# Single-residue variants of a nanobody designed against a DUF2283 protein

The starting design is a 120-residue nanobody (VHH) that sets all three CDR loops against the strands of its target, a DUF2283 domain-containing protein from the Microgenomates group. Every structure and binding outcome described here is computed, not measured.

Target sequence: MKTKIEYEKKDDVLMIWFSQKKIDFAEQEGDAIMHFSKKNEPVLLEILDASKFLKETSKTLPLQVKQQIFSS

Starting design: QVQLVESGGGMVQPGGSLRLSCAASGFAIYRYWMSWVRRAPGKGPEWVSDIGYASSKTWYADSVKGRFTISRDNAKNTLYLQMNSLKPEDTALYYCARKYFKGPGGFDHWGQGTQVTVSS

Predicted structure:
Amino acid sequence: MKTKIEYEKKDDVLMIWFSQKKIDFAEQEGDAIMHFSKKNEPVLLEILDASKFLKETSKTLPLQVKQQIFSS
Amino acid sequence: QVQLVESGGGMVQPGGSLRLSCAASGFAIYRYWMSWVRRAPGKGPEWVSDIGYASSKTWYADSVKGRFTISRDNAKNTLYLQMNSLKPEDTALYYCARKYFKGPGGFDHWGQGTQVTVSS
């Protein structure tokens, strides 16, 4: 499945979807939360307070992600 | 100390609307998935809705889809449940709960609840 990147500006959350499978559990380190399926497959990575992280790395982001983050 | 305080319940006629609020203290709600759970008379807890870290990511029980809307205001540290087209079956004590991800999901804190009664 093709990855999908979303950024919700209102809450400053970056989301990277790896599949559409049902989320069963997660592992967290700081502001990063990785969600997994029942079979331990990555489903969704969420990064909280993402704008601070993304300012440092904005040059390497796909154009669609930059437009979502930095538009209005 | 973590505290969740629900409010906004009451009596309404079928077809009516209510908005529940949940004031959180002792933690920042944006750092957790938050949930509404209800308990009807003589029944066990029933999950109603989740909201993720991103407020646009919401989930609903089939029994409330299209009628209820979960939302939150991170600046006010408050969770909401807008309930429209209420039915007698929605009569319950409504709790907000803080979700944590260990295994298939669970709640580590919830409030005392706010009563919603739908009757003619």

Numbering is sequential along each chain and follows no antibody scheme. In CDR1, R31 forms salt bridges with target D31 and D49, and W33 rests against target I23 and H35. In CDR2, Y53 and A54 cover a patch that includes target V13, M15, I33 and L48. Binder S55, S56, K57 and framework N74 engage an acidic stretch formed by target E6, E8 and D11. From CDR3, F101 reaches target A26 and H35.

Each mutant is made from, and compared with, the best design so far. Only changes that bring a predicted gain are carried forward.

## 1. Y30R

Y30R, in CDR1, gives a large predicted gain and is carried forward. The tyrosine only grazes target D49, whereas arginine forms a salt bridge with it. A long, positively charged side chain appears well matched to this acidic loop residue.

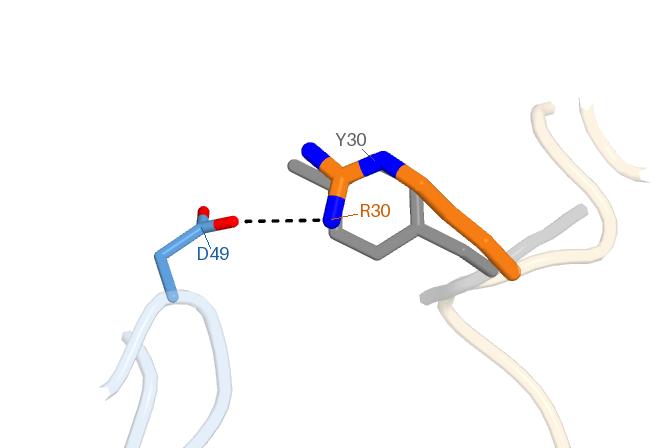
Y30R beside target D49, with the old side chain in gray, the new one in orange and the target residue in blue. In every panel, a dashed line is a polar contact in that particular model; the discussion ignores those that don't recur across predictions.

## 2. R31S

Changing the neighbouring CDR1 arginine to serine, R31S, causes a large predicted loss. Binder R31 pairs with target D31, a salt bridge that short, neutral serine cannot make. The mutant has no reliable modelled placement, so blaming the missing charge pair is an inference.

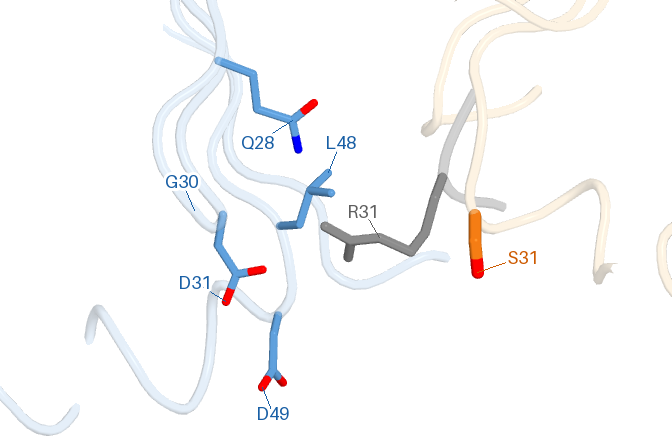
R31S with target Q28, G30, D31, L48 and D49.

## 3. S56D

For S56D, in CDR2, the result is a large predicted loss. Serine hydrogen-bonds to target E8, and with aspartate the binder can no longer be positioned with confidence. A carboxylate here would probably be repelled by the glutamate.

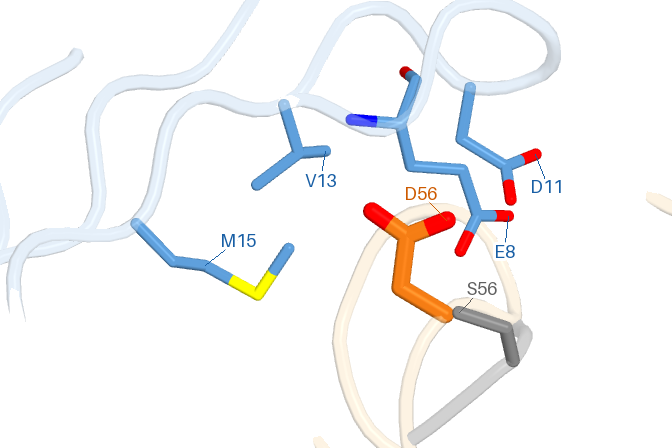
S56D laid onto the earlier design's pose, with target E8, D11, V13 and M15.

## 4. F101I

The CDR3 change F101I brings a predicted loss. Isoleucine keeps the main-chain hydrogen bond and the packing with target A26, but trades target H35 for Q28 and I33. Binder W33 also loses contact with target I23. The branched side chain seems a poor substitute for a flat ring beside the histidine.

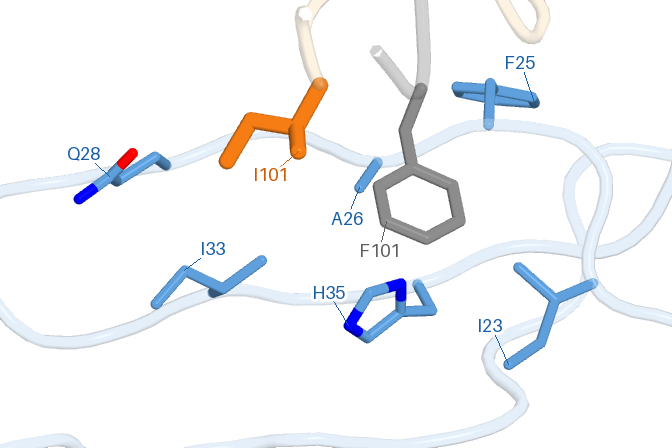
F101I with target I23, F25, A26, Q28, I33 and H35.

## 5. K57Y

K57Y, in CDR2, leads to a predicted loss. Tyrosine stays against target M15 and adds contact with target W17, but the salt bridge to target E6 becomes a hydrogen bond. The charge pair apparently matters more than the extra aromatic surface.

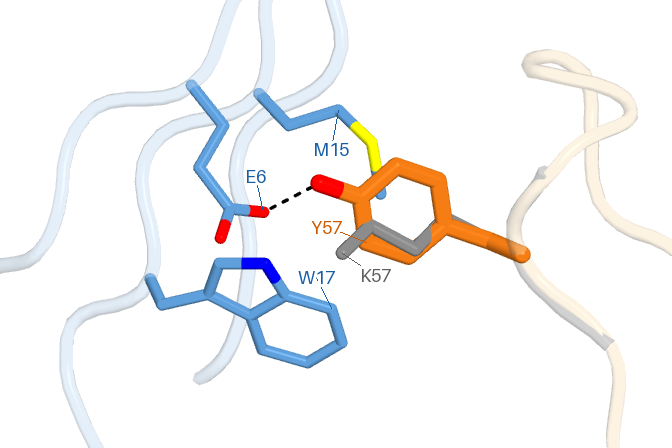
K57Y with target E6, M15 and W17.

## 6. R30K

R30K, in CDR1, leaves predicted binding about the same, and R30 stays. Lysine retains the positive charge but gives up the salt bridge to target D49 and finds no consistent partner. The contacts do not explain why this is tolerated.

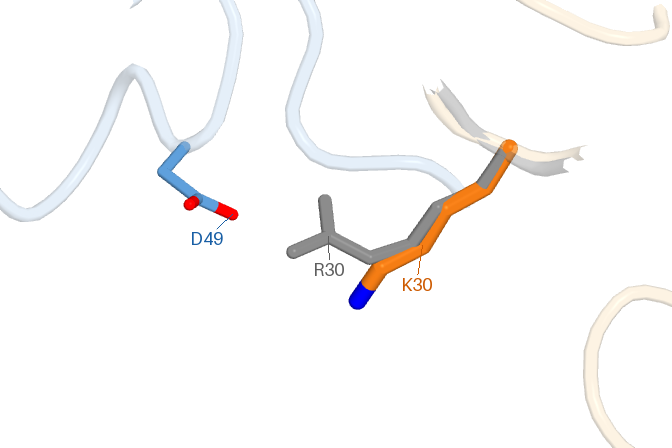
R30K with target D49.

## 7. F101G

Removing the CDR3 side chain through F101G produces a large predicted loss. Phenylalanine lies against target A26 and H35 and bonds to the A26 backbone, while the glycine mutant's placement is uncertain. The missing packing surface and a more flexible loop may both contribute.

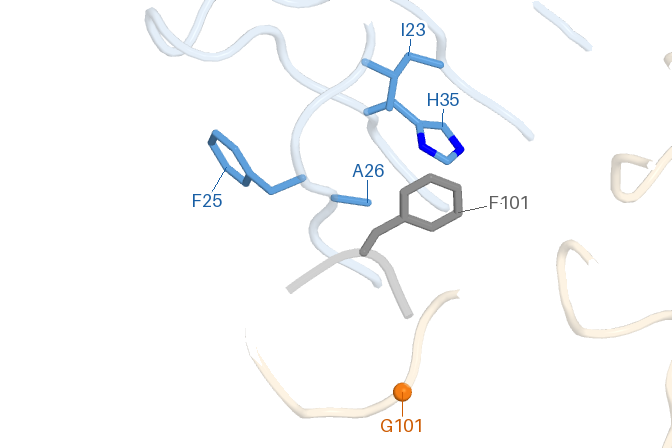
F101G laid onto the earlier design's pose, with target I23, F25, A26 and H35.

## 8. A54P

The CDR2 mutant A54P shows a large predicted loss. Alanine nestles against target E8, V13 and M15, but proline yields no trustworthy complex. Its ring restricts the backbone and removes an amide hydrogen, which could distort the loop that presents binder S55 and S56.

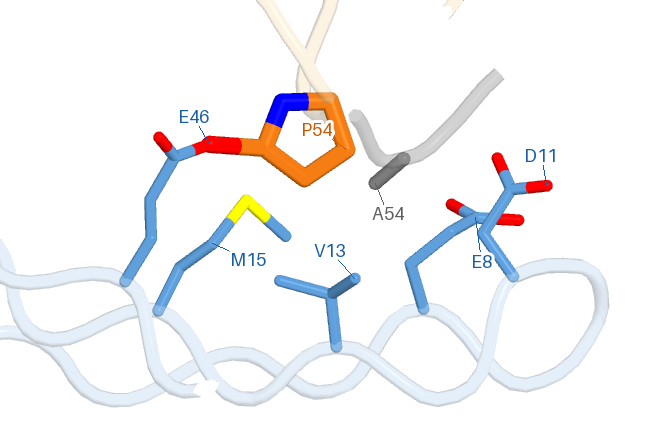
A54P with target E8, D11, V13, M15 and E46.

## 9. W59I

With W59I, also in CDR2, there is a predicted loss. Tryptophan only brushes target W17, and isoleucine makes no lasting contact. Binder W33 also loses its packing against target E46, suggesting that W59 helps indirectly by supporting another interface residue.

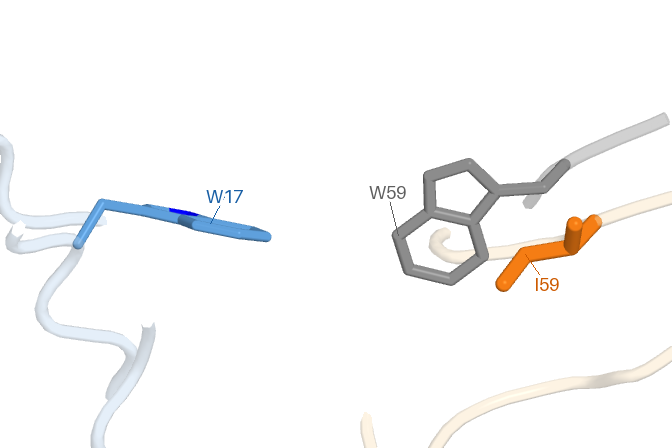
W59I with target W17.

## 10. Y53L

The CDR2 change Y53L brings a predicted gain and joins Y30R in the best design so far. Leucine meets the same target residues as tyrosine (V13, I33, E46 and L48), and its backbone now hydrogen-bonds to E46. The smaller aliphatic side chain may fit this mostly nonpolar patch while letting the main chain approach the glutamate.

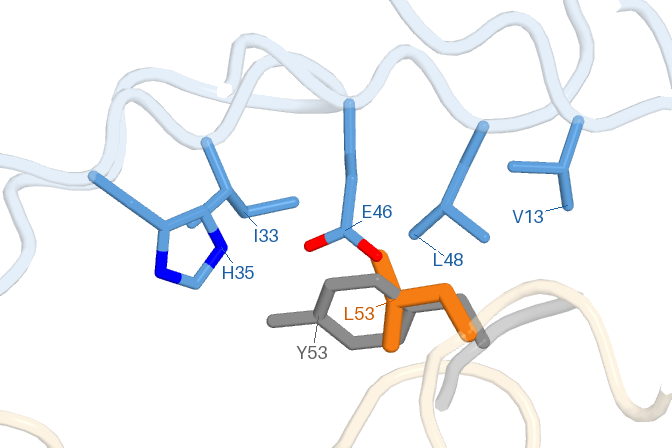
Y53L with target V13, I33, H35, E46 and L48.

## 11. L53F

Putting a ring back with L53F results in a predicted loss. The packing partners are unchanged, but the backbone hydrogen bond to target E46 disappears. Binder R31 exchanges contact with target L48 for a salt bridge to D49, and binder F101 shifts from target I23 and F25 to I33. Neither aromatic residue makes the E46 bond, which points to ring bulk as the likely obstacle.

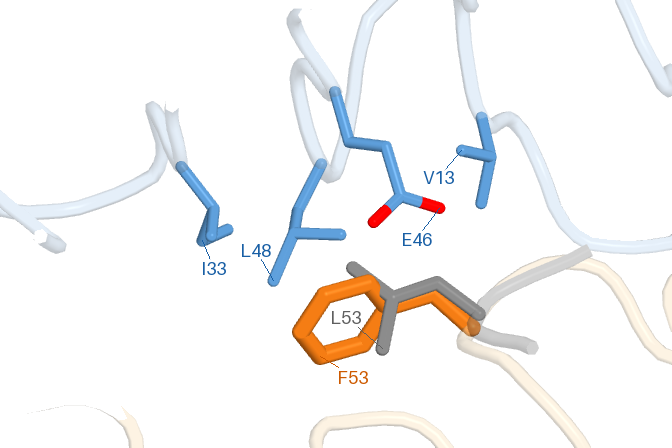
L53F with target V13, I33, E46 and L48.

## 12. R30K

R30K, now made alongside L53, gives a predicted loss. The salt bridge to target D49 is replaced by a glancing contact with target L48, and binder F101 parts from target I23. The same change was neutral alongside Y53, so its cost seems to depend on the surrounding interface.

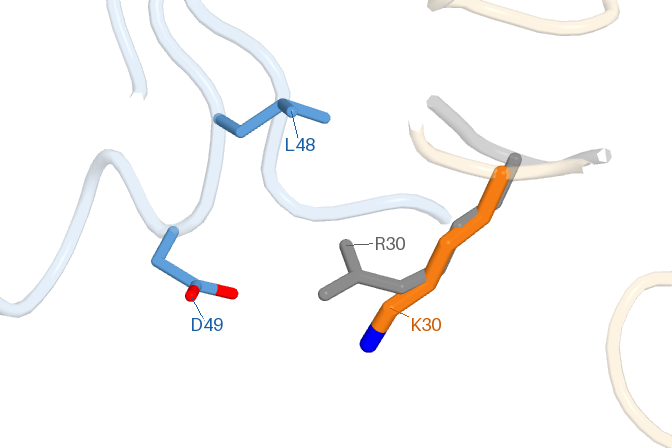
R30K with target L48 and D49.

## 13. S56M

For S56M, in CDR2, a loss is predicted. Methionine keeps the backbone hydrogen bond to target E8 and leans against that residue, but the side-chain hydrogen bond is gone. Together with S56D, this suggests that the glutamate is best served by a small hydrogen-bond donor.

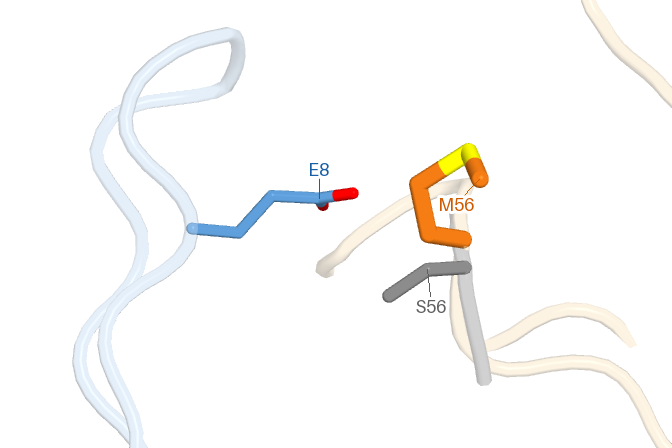
S56M with target E8.

## 14. W33Y

The aromatic exchange W33Y, in CDR1, yields a predicted loss. Tyrosine still contacts target H35 and E46 and hydrogen-bonds to both, but no longer reaches target I23. Binder L53 loses its backbone bond to E46, and binder F101 moves from target I23 and F25 to I33. The larger indole may help seat the neighbouring loops.

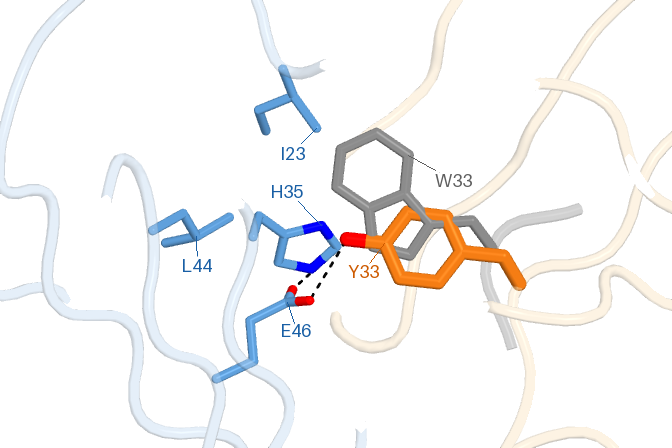
W33Y with target I23, H35, L44 and E46.

## 15. Y100N

Y100N, in CDR3, produces a predicted gain and is kept with Y30R and Y53L. Neither residue touches the target consistently, and the adjacent binder F101 loses its main-chain hydrogen bond to target A26. The contacts do not account for the result, although an effect on loop shape is possible.

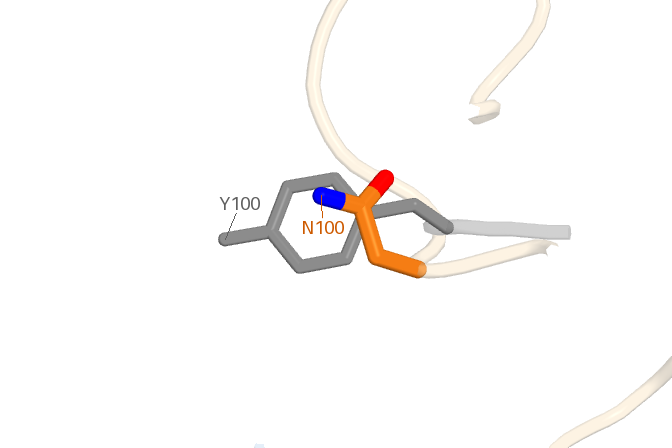
Y100N, with no target residue close enough to be drawn.

## 16. W33N

The CDR1 mutant W33N shows a large predicted loss. Tryptophan covers target I23, H35 and E46 and hydrogen-bonds to E46, whereas asparagine only skims target I33, H35 and E46. Binder L53 loses target L48, and binder F101 loses target I23 and F25. New polar contacts, from binder R31 to target Q28 and D49 and from binder A54 to target E46, apparently cannot replace this packing.

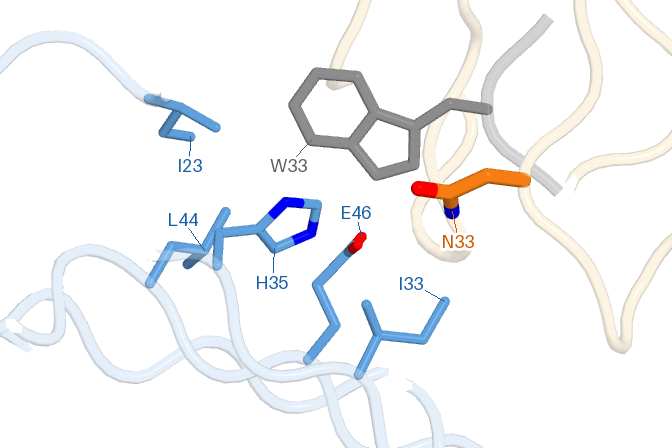
W33N with target I23, I33, H35, L44 and E46.

## 17. F101L

F101L, in CDR3, leads to a predicted loss. Leucine restores the main-chain hydrogen bond to target A26 and stays against that residue, but gives up target I23, F25 and H35. The ring's broad coverage seems to be worth more than the backbone bond.

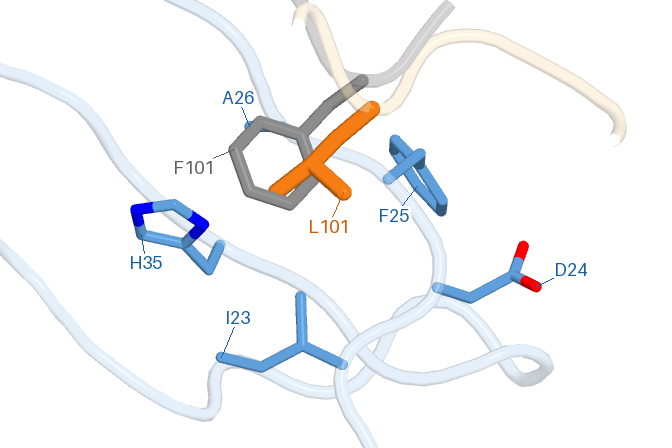
F101L with target I23, D24, F25, A26 and H35.

## The best design and what the target favors

The best design overall carries Y30R, Y53L and Y100N. It shows a large predicted gain over the start, and its interface is modelled with moderate confidence.

Final design: QVQLVESGGGMVQPGGSLRLSCAASGFAIRRYWMSWVRRAPGKGPEWVSDIGLASSKTWYADSVKGRFTISRDNAKNTLYLQMNSLKPEDTALYYCARKNFKGPGGFDHWGQGTQVTVSS

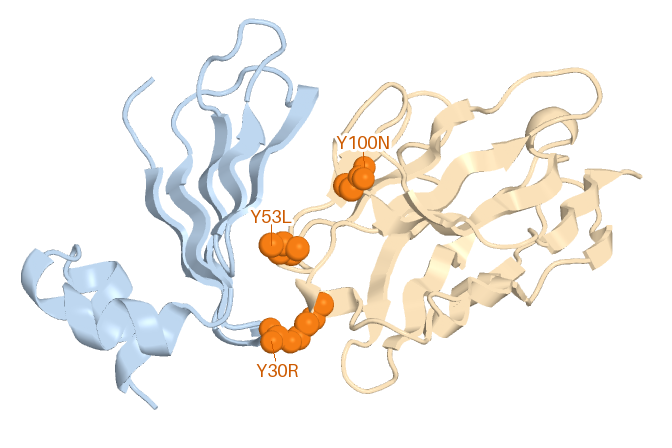
The whole final complex, with the target in pale blue, the binder in pale orange and the side chains changed by Y30R, Y53L and Y100N as orange spheres.

The predictions favor a hydrophobic core built from binder W33, L53, A54 and F101. Large aromatics suit positions 33 and 101, which share target I23 and H35. Leucine suits position 53, over target V13, I33 and L48, better than either ring tried.

Around this core, they favor positive charges and hydrogen-bond donors facing the target's acidic residues: arginines at binder 30 and 31 for target D49 and D31, lysine at 57 for target E6, and serine at 56 for target E8. Binder S55 and N74 bond to target D11 but were not varied. Tryptophan at 59 and asparagine at 100 are preferred despite little or no direct contact.

The predictions weigh most heavily against small side chains at binder 33 or 101, serine at 31, proline at 54, and a negative charge at 56.